The target is a DUF6285 domain-containing protein from Phenylobacterium. The binder is a nanobody, which reaches it through three loops, CDR1, CDR2 and CDR3. Structures and outcomes alike are computed: a model generates each interface and its binding effect is predicted from that, not measured.

Target sequence: MITHPRTEELVESVRLWIDEIRPTLDPRNAFLARVAANALATVHRELTHGPDAEADAVRLVSGLLDREGGHAELNSELCDRIRSGDFTVETPGLLAALAVMARNQLAIDQPNYKPEGSL

Starting nanobody sequence: QVQLVESGGGLVQAGGSLTLSCVASGRTYSTLAMGWFRQAPGKEREFVAAIRWSRGRTNYADSVKGRFTISRDDAKNTVYLQMNSLKPEETAVYYCAANVRGLNGTNREEYVYWGQGTQVTVSS

A model of the two together, with the target as the first chain:
Amino acid sequence: MITHPRTEELVESVRLWIDEIRPTLDPRNAFLARVAANALATVHRELTHGPDAEADAVRLVSGLLDREGGHAELNSELCDRIRSGDFTVETPGLLAALAVMARNQLAIDQPNYKPEGSL
Amino acid sequence: QVQLVESGGGLVQAGGSLTLSCVASGRTYSTLAMGWFRQAPGKEREFVAAIRWSRGRTNYADSVKGRFTISRDDAKNTVYLQMNSLKPEETAVYYCAANVRGLNGTNREEYVYWGQGTQVTVSS
Repeated sequence: MITHPRTEELVESVRLWIDEIRPTLDPRNAFLARVAANALATVHRELTHGPDAEADAVRLVSGLLDREGGHAELNSELCDRIRSGDFTVETPGLLAALAVMARNQLAIDQPNYKPEGSL
Repeated sequence: QVQLVESGGGLVQAGGSLTLSCVASGRTYSTLAMGWFRQAPGKEREFVAAIRWSRGRTNYADSVKGRFTISRDDAKNTVYLQMNSLKPEETAVYYCAANVRGLNGTNREEYVYWGQGTQVTVSS
């Protein structure tokens, strides 16, 4: 068992420390600290939510293809089916699954983005 | 289209235990997580617990941590809420819900499909 903090916990701890000291910094360093904290927040979201987003994608694509497989294998077959025309915009569940996968990635990359039509 | 049916509610003495079940049917692969919410009379519906289908990660409201356990049976598309050491203030209608929108897991707006609810009454 690991007896020290996990990587995502270490990143969050540094981000919180940066936010704690930021009010004591001169304006240039306060701005740079805000940029650094935002970068660490993005890394933290990737570390904590990335595995769930990948697993959700596997579940969704596995359901569409009615087969088990790894992420790369399933994604390759999904792409092949779309390129060949076997899957189209009328394929039941395809657009919904793609929208969920896109929304999950956007939530990690740009958590405050509000796309028109709300994916 | 996902349908959710709760069961297992009832009357229990304070300090007692109860297990709720929620069976999901329909296009269940589109659900990312399942959650339990509760609503006491005159109160807003509040988050209780959630579990993700894919990796089994769980979330709990602070008020129930250590006493409630959420679990799942993937083969049956069923989610369970084991409630131990129940308190009278936990009297409420308990709702099962399906999260089809997001990674947070505790945000009510991520839950689109809801069951009819099952009454839990904890007597003193």

Residues are counted straight along each chain, not by an antibody scheme. The nanobody sits mainly on target helices. In CDR1, the backbones of Thr28, Tyr29 and Thr31 hydrogen-bond to target Arg59, while Leu32 rests against Asp56, Leu60 and Val100. In CDR2, Arg52 forms a salt bridge with target Asp56, and Arg55 and Arg57 form salt bridges with Asp52. In CDR3, Leu103 nestles among His49, Asp52, Ala53, Asn104 and Ile108. This is the first parent, and each mutant is compared with the parent of the moment.

## Leucine 103 to lysine

Can a charged side chain replace the CDR3 leucine? Leu103 lies against target His49, Asp52, Ala53, Asn104 and Ile108. With the swap of leucine 103 to lysine, the mutant ranks lower, and the parent stays. The model offers no trustworthy placement for Lys103, so its contacts can't be read. A likely reason is that a charged chain gives up the nonpolar contact leucine makes with Ala53 and Ile108.

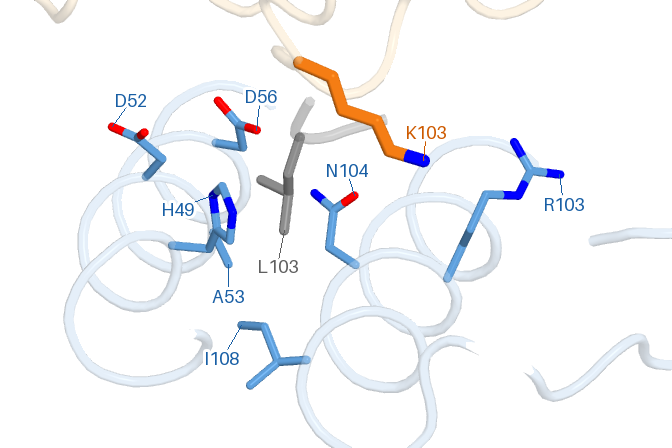
Leucine 103 to lysine, old side chain gray and new one orange, laid onto the earlier pose near target His49, Asp52, Asn104 and Ile108 in blue. The close-ups each come from a single predicted structure, whose polar contacts are dashed; the description keeps to bonds found in a majority of the models.

## Tyrosine 29 to histidine, threonine 31 to isoleucine

What happens when two CDR1 side chains change but their backbones can still reach the target? Both residues hydrogen-bond to target Arg59 through their backbones, and Tyr29 also lies against Gly63. The pair is predicted to be advantageous: the mutant ranks higher and becomes the parent, carrying His29 and Ile31. Both backbone bonds survive, though His29 loses the contact with Gly63. Elsewhere, the backbone of Leu103 gains a bond to target Asn104, and Ser54 loses one to the backbone of Ala55. The contacts don't show which swap helps.

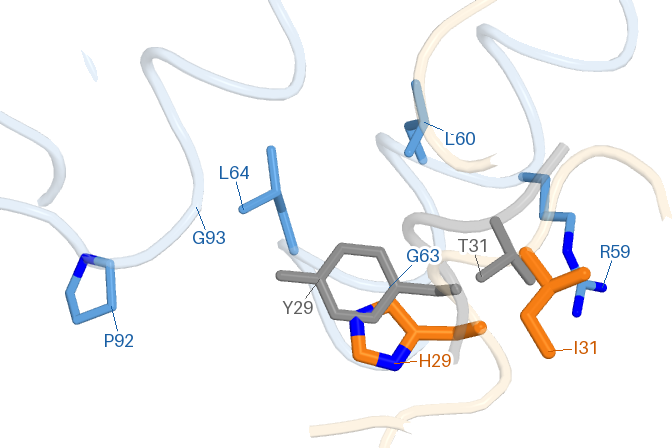
Tyrosine 29 to histidine and threonine 31 to isoleucine, near target Arg59, Leu60, Gly63 and Leu64.

## Isoleucine 31 to valine, leucine 32 to tyrosine, serine 54 to alanine

Do three modest changes suit the same surface? Ile31 holds Arg59 by its backbone, Leu32 rests against Asp56, Leu60 and Val100, and Ser54 only grazes Ala55 and Arg59. Together the swaps are predicted to be strongly damaging; the mutant ranks far lower and the parent is kept. Its modelled interface is too uncertain to interpret. Tyrosine is bulkier and more polar than leucine, which may disturb the contact with Leu60 and Val100, but the trio can't be separated here.

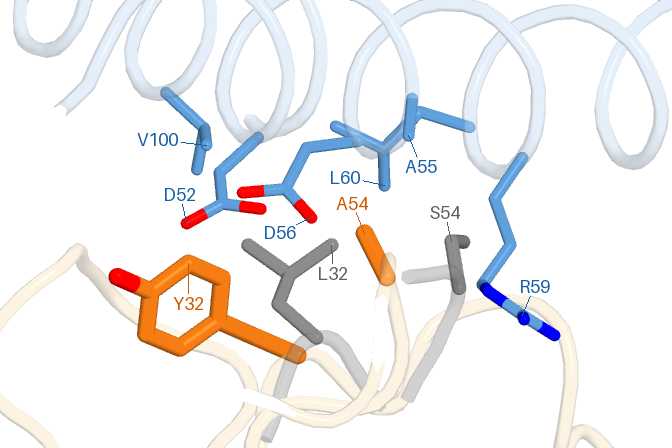
Leucine 32 to tyrosine and serine 54 to alanine, near target Ala55, Asp56, Leu60 and Val100.

## Serine 30 to alanine, arginine 52 to serine, glycine 102 to alanine

Can CDR2 give up an arginine while two small residues change nearby? Arg52 forms a salt bridge with target Asp56. Ser30 lightly meets Leu60, and Gly102 comes near Asp56, Val100 and Asn104. This mutant ranks far lower, so the parent stands. No reliable contacts can be assigned to it. Serine carries no charge to pair with Asp56, a plausible part of the loss, though the other two swaps may share in it.

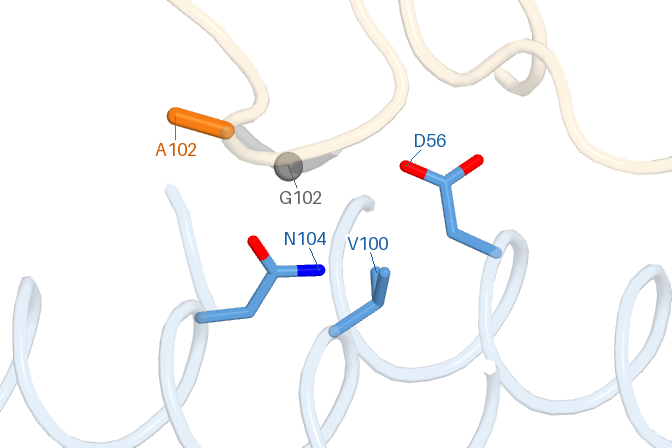
Glycine 102 to alanine, near target Asp56, Val100 and Asn104.

## Serine 30 to asparagine, leucine 32 to lysine, arginine 57 to histidine

Would new polar and basic groups serve CDR1 and CDR2? Ser30 has only slight contact with target Leu60, and Leu32 lies against Asp56, Leu60 and Val100. The side chain of Arg57 hydrogen-bonds to the backbone of Thr48 and forms a salt bridge with Asp52. The set is predicted to be severely damaging, and the parent is unchanged. Again the mutant's pose is too unsure to read. Placing lysine's charge beside Leu60 and Val100 may be costly, but no single swap can be blamed.

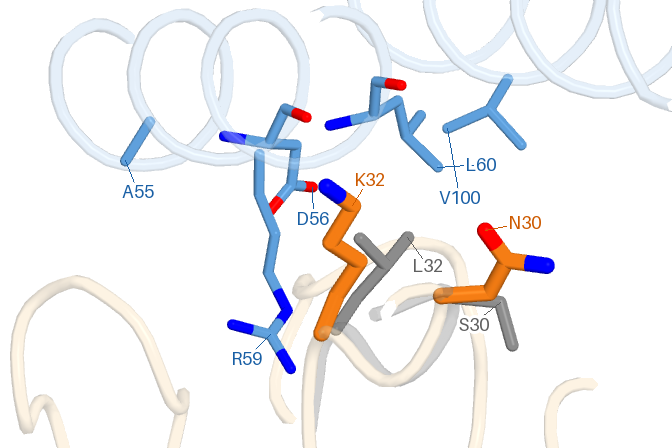
Serine 30 to asparagine and leucine 32 to lysine, laid onto the earlier pose near target Asp56, Arg59, Leu60 and Val100.

## Glycine 105 to threonine

Can a residue that doesn't touch the target matter? Gly105, in CDR3, has no steady contact with it. With threonine there, the mutant ranks higher and becomes the parent. Thr105 makes no steady target contact either, so the contacts don't explain the gain. Threonine is generally less flexible than glycine, and a steadier loop is one possibility.

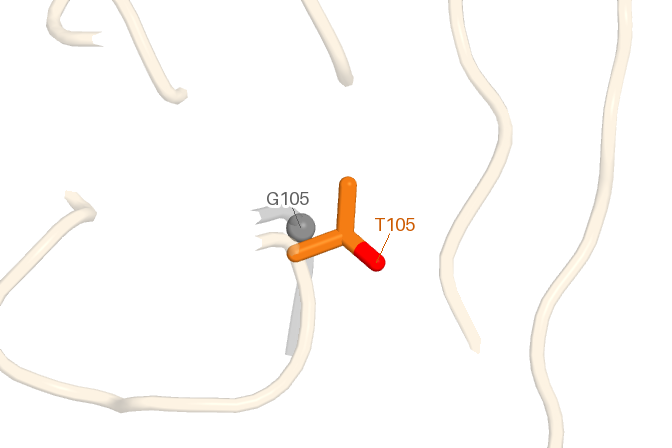
Glycine 105 to threonine, with no target residue close enough to be drawn.

## Serine 54 to alanine

Does the hydroxyl of Ser54 matter? In this parent, Ser54 rests against target Ala55. Swapped alone for alanine, it is predicted to be tolerated: the mutant ranks about level, and the parent keeps its serine. Ala54 still meets Ala55, although the backbone bond from His29 to Arg59 disappears. The hydroxyl probably contributes little here.

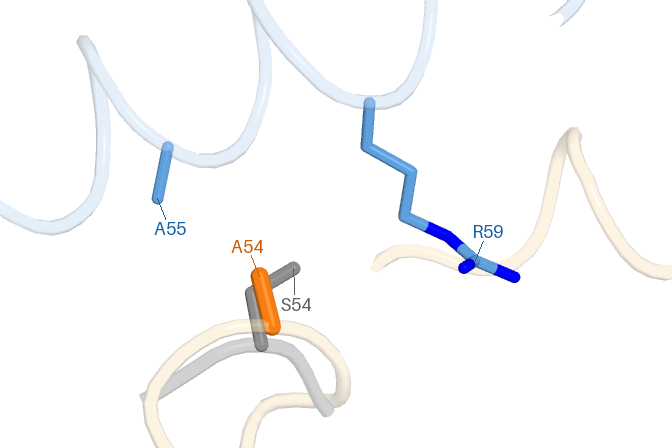
Serine 54 to alanine, near target Ala55 and Arg59.

## Arginine 57 to phenylalanine, leucine 103 to arginine

What if an aromatic replaces one arginine while a new arginine enters CDR3? Arg57 hydrogen-bonds to target His49 and forms a salt bridge with Asp52. Leu103 lies against Asp52, Ala53, Asn104 and Ile108, and its backbone bonds to Asn104. The double mutant ranks far lower; the parent holds. The model doesn't settle on a believable interface. Phenylalanine can't supply the charge that pairs with Asp52, which may contribute, but the effects of the two swaps remain entangled.

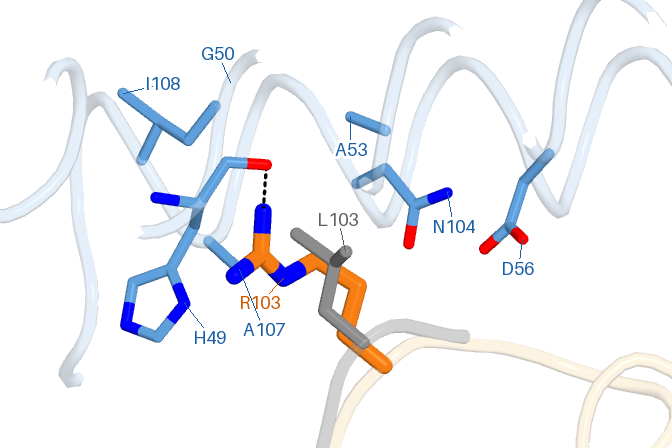
Leucine 103 to arginine, near target His49, Ala53, Asn104 and Ile108.

## Arginine 101 to aspartate

Arg101 sits close to target Arg103, a residue of like charge, and its backbone bonds to it. Would a negative charge do better? The prediction says no: this single swap ranks far lower, and the parent remains. Asp101 lies against Val100 and its backbone bonds to Asn104 instead. His29 now rests against Arg59 but loses its backbone bond there, while Leu32 loses Val100 and Leu103 loses Asp52. Simple charge pairing would favor aspartate, so it doesn't explain the result.

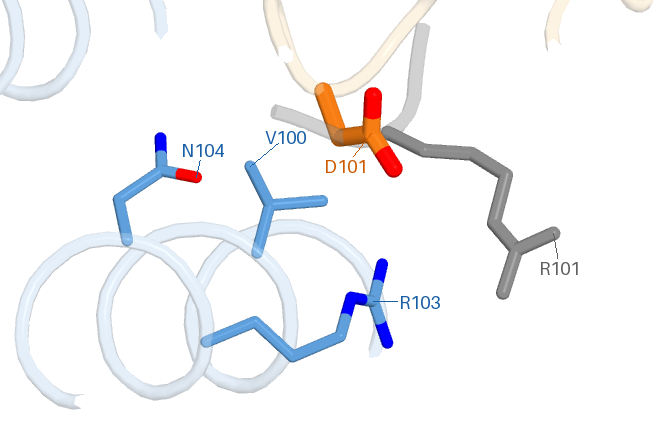
Arginine 101 to aspartate, near target Val100, Arg103 and Asn104.

## Histidine 29 to tyrosine, serine 30 to isoleucine, asparagine 104 to tyrosine

Do larger side chains find anything to touch? His29 bonds to target Arg59 through its backbone, while Ser30 and Asn104 have no steady contact. The three swaps together are predicted to be advantageous, and this mutant becomes the parent. Tyr29 keeps the backbone bond and rests against Leu60 and Gly63, Ile30 lightly meets Leu60, and Tyr104 lies against Ala107. Added nonpolar and aromatic contact probably helps, though the credit can't be divided.

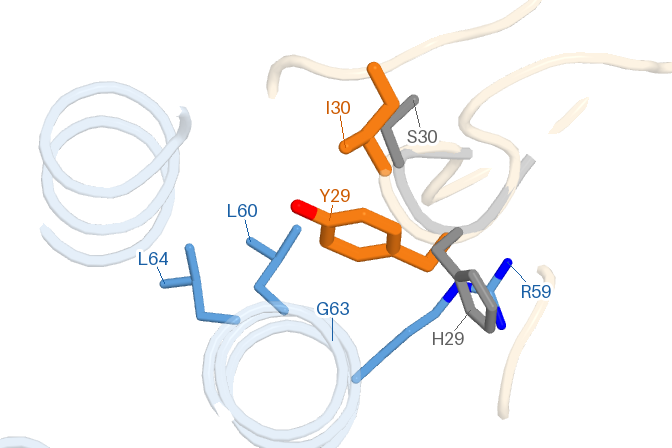
Histidine 29 to tyrosine and serine 30 to isoleucine, near target Arg59, Leu60, Gly63 and Leu64.

## Arginine 55 to asparagine, arginine 57 to asparagine, glutamate 110 to glutamine

Can hydrogen bonds stand in for salt bridges? Arg55 and Arg57 both form salt bridges with target Asp52; Arg55 also lies against Pro51 and Ala55, and Arg57 bonds to the backbone of Thr48. Glu110 forms a salt bridge with Arg103. The neutral trio ranks far lower, leaving the parent in place. Both asparagines hydrogen-bond to Asp52, but Gln110 has no steady contact. The pose shifts: Ser54 gains contact with Ala55 and Asp56, while Tyr29 loses Gly63 and Leu32 loses Leu60. Lost charge pairing is a likely contributor.

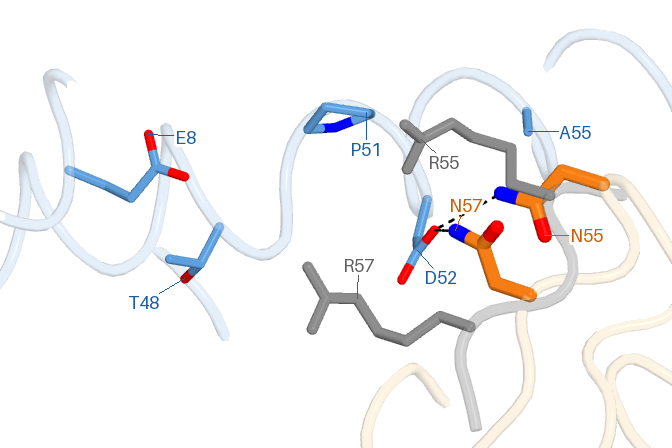
Arginines 55 and 57 to asparagine, near target Thr48, Pro51, Asp52 and Ala55.

## Leucine 32 to asparagine, tyrosine 104 to threonine

Can two smaller polar residues hold these places? Leu32 lies against target Asp56, Leu60 and Val100, and Tyr104 against Ala107. The pair is predicted to be highly damaging, so the parent carries on. Its contacts can't be resolved with confidence. Both swaps reduce nonpolar surface, a reasonable suspect, but they aren't tested apart here.

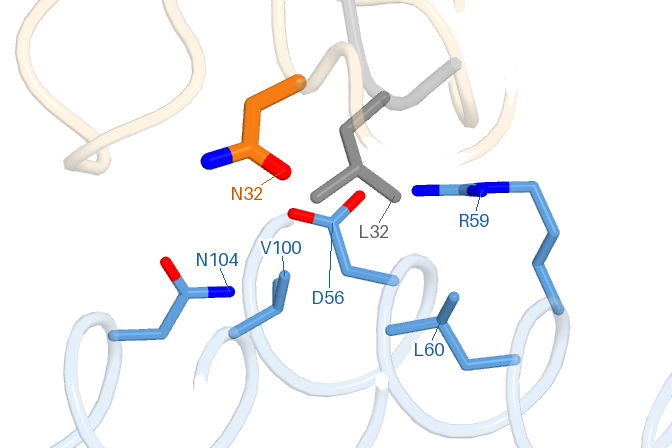
Leucine 32 to asparagine, near target Asp56, Leu60, Val100 and Asn104.

## Arginine 52 to serine, arginine 55 to serine

How much do these CDR2 charges matter? Arg52 forms a salt bridge with target Asp56 and rests against Asp52. Arg55 forms one with Asp52 and lies against Pro51 and Ala55. Without both arginines, the mutant ranks far lower; the parent survives. Ser52 finds no steady contact, and Ser55 keeps only a hydrogen bond to Asp52. The pose moves, Ser54 gains contact with Ala55 and Asp56, and Leu103 loses Ile108. Losing two positive charges beside acidic residues probably hurts.

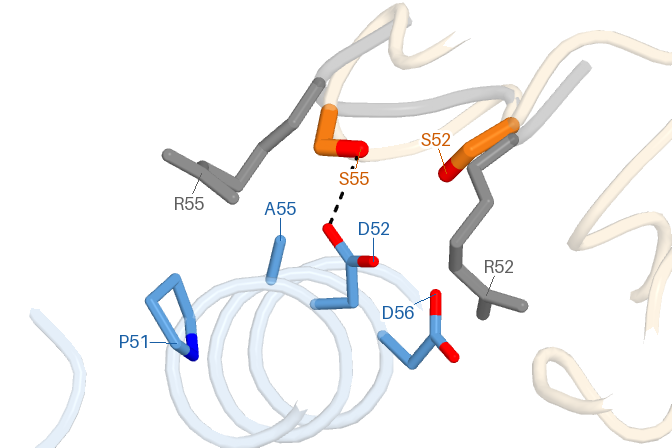
Arginines 52 and 55 to serine, near target Pro51, Asp52, Ala55 and Asp56.

## Tyrosine 104 to valine

Is any nonpolar side chain enough at 104? Tyr104 lies against target Ala107. Valine, swapped in alone, ranks far lower, and the parent stays put. Val104 has no steady contact and the pose shifts: Leu32 loses Val100, Leu103 loses Asp52, and Arg101 loses its backbone bond to Arg103. Valine is smaller and lacks an aromatic ring, which may be why it can't replace tyrosine.

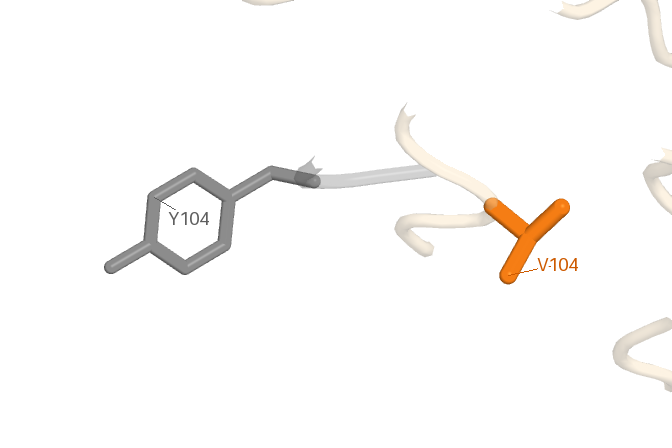
Tyrosine 104 to valine, with the old binder laid onto the new pose and no target residue close enough to be drawn.

## Serine 54 to lysine, leucine 103 to isoleucine

Can CDR2 take a charge while CDR3 trades one nonpolar residue for another? Ser54 only brushes target Ala55 and Arg59. Leu103 lies against Asp52, Ala53, Asn104 and Ile108, with a backbone bond to Asn104. This combination is predicted to be severely damaging, and the parent is retained. Lys54 still has only slight contact with Ala55. Ile103 keeps the backbone bond and meets His49 and Ala107, but no longer Ile108. These contacts don't explain so large a drop.

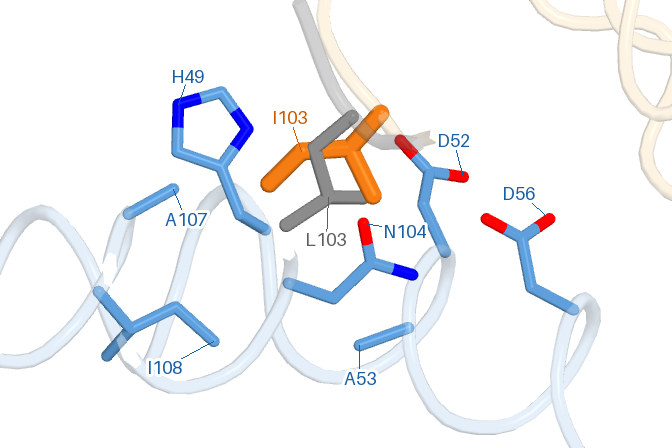
Leucine 103 to isoleucine, near target His49, Asp52, Asn104, Ala107 and Ile108.

## The design that stands

The overall best is the parent that gained Tyr29, Ile30 and Tyr104. Against the starting design it carries Ile30, Ile31, Tyr104 and Thr105; position 29 is tyrosine again. It is predicted to rank far higher than the start.

Final nanobody sequence: QVQLVESGGGLVQAGGSLTLSCVASGRTYIILAMGWFRQAPGKEREFVAAIRWSRGRTNYADSVKGRFTISRDDAKNTVYLQMNSLKPEETAVYYCAANVRGLYTTNREEYVYWGQGTQVTVSS

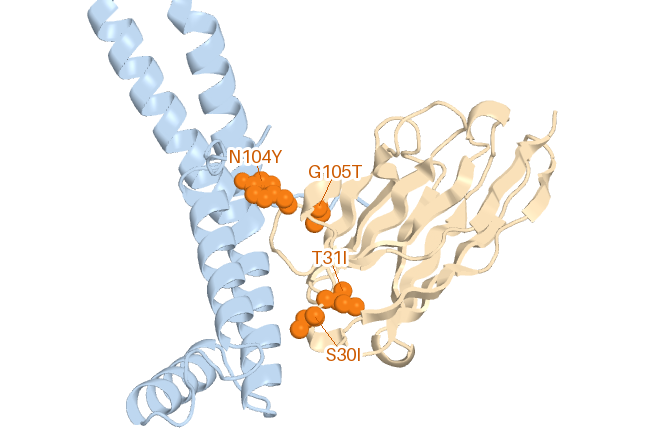
The whole final complex, target pale blue and binder pale orange, with the side chains that differ from the start as orange spheres.

## What this target wants from a binder

The predictions favor positive charge in CDR2 facing target Asp52 and Asp56. Arg52, Arg55 and Arg57 fill that role, and every mutant that neutralizes or weakens one ranks far lower, though always alongside other swaps. Position 54 tolerates alanine; lysine there is tested only in a damaging pair.

They also favor leucine at 32 and 103. Lysine at 103 is unfavorable even alone, while the other replacements at both positions come in combinations. Tyrosine suits 104, against Ala107, and valine alone is a poor substitute. Arginine is preferred over aspartate at 101, for reasons the contacts leave open.

In CDR1, backbone bonds to Arg59 recur, and isoleucine at 30 and 31 belongs to favorable sets without proof of its separate worth. Position 29 is less settled, since histidine and tyrosine each arrive in a set that ranks higher. Threonine at 105 is favored on its own, a reminder that a residue can matter without touching the target. The changes to avoid first are losing the CDR2 charges, putting charge at 103, and shrinking Tyr104.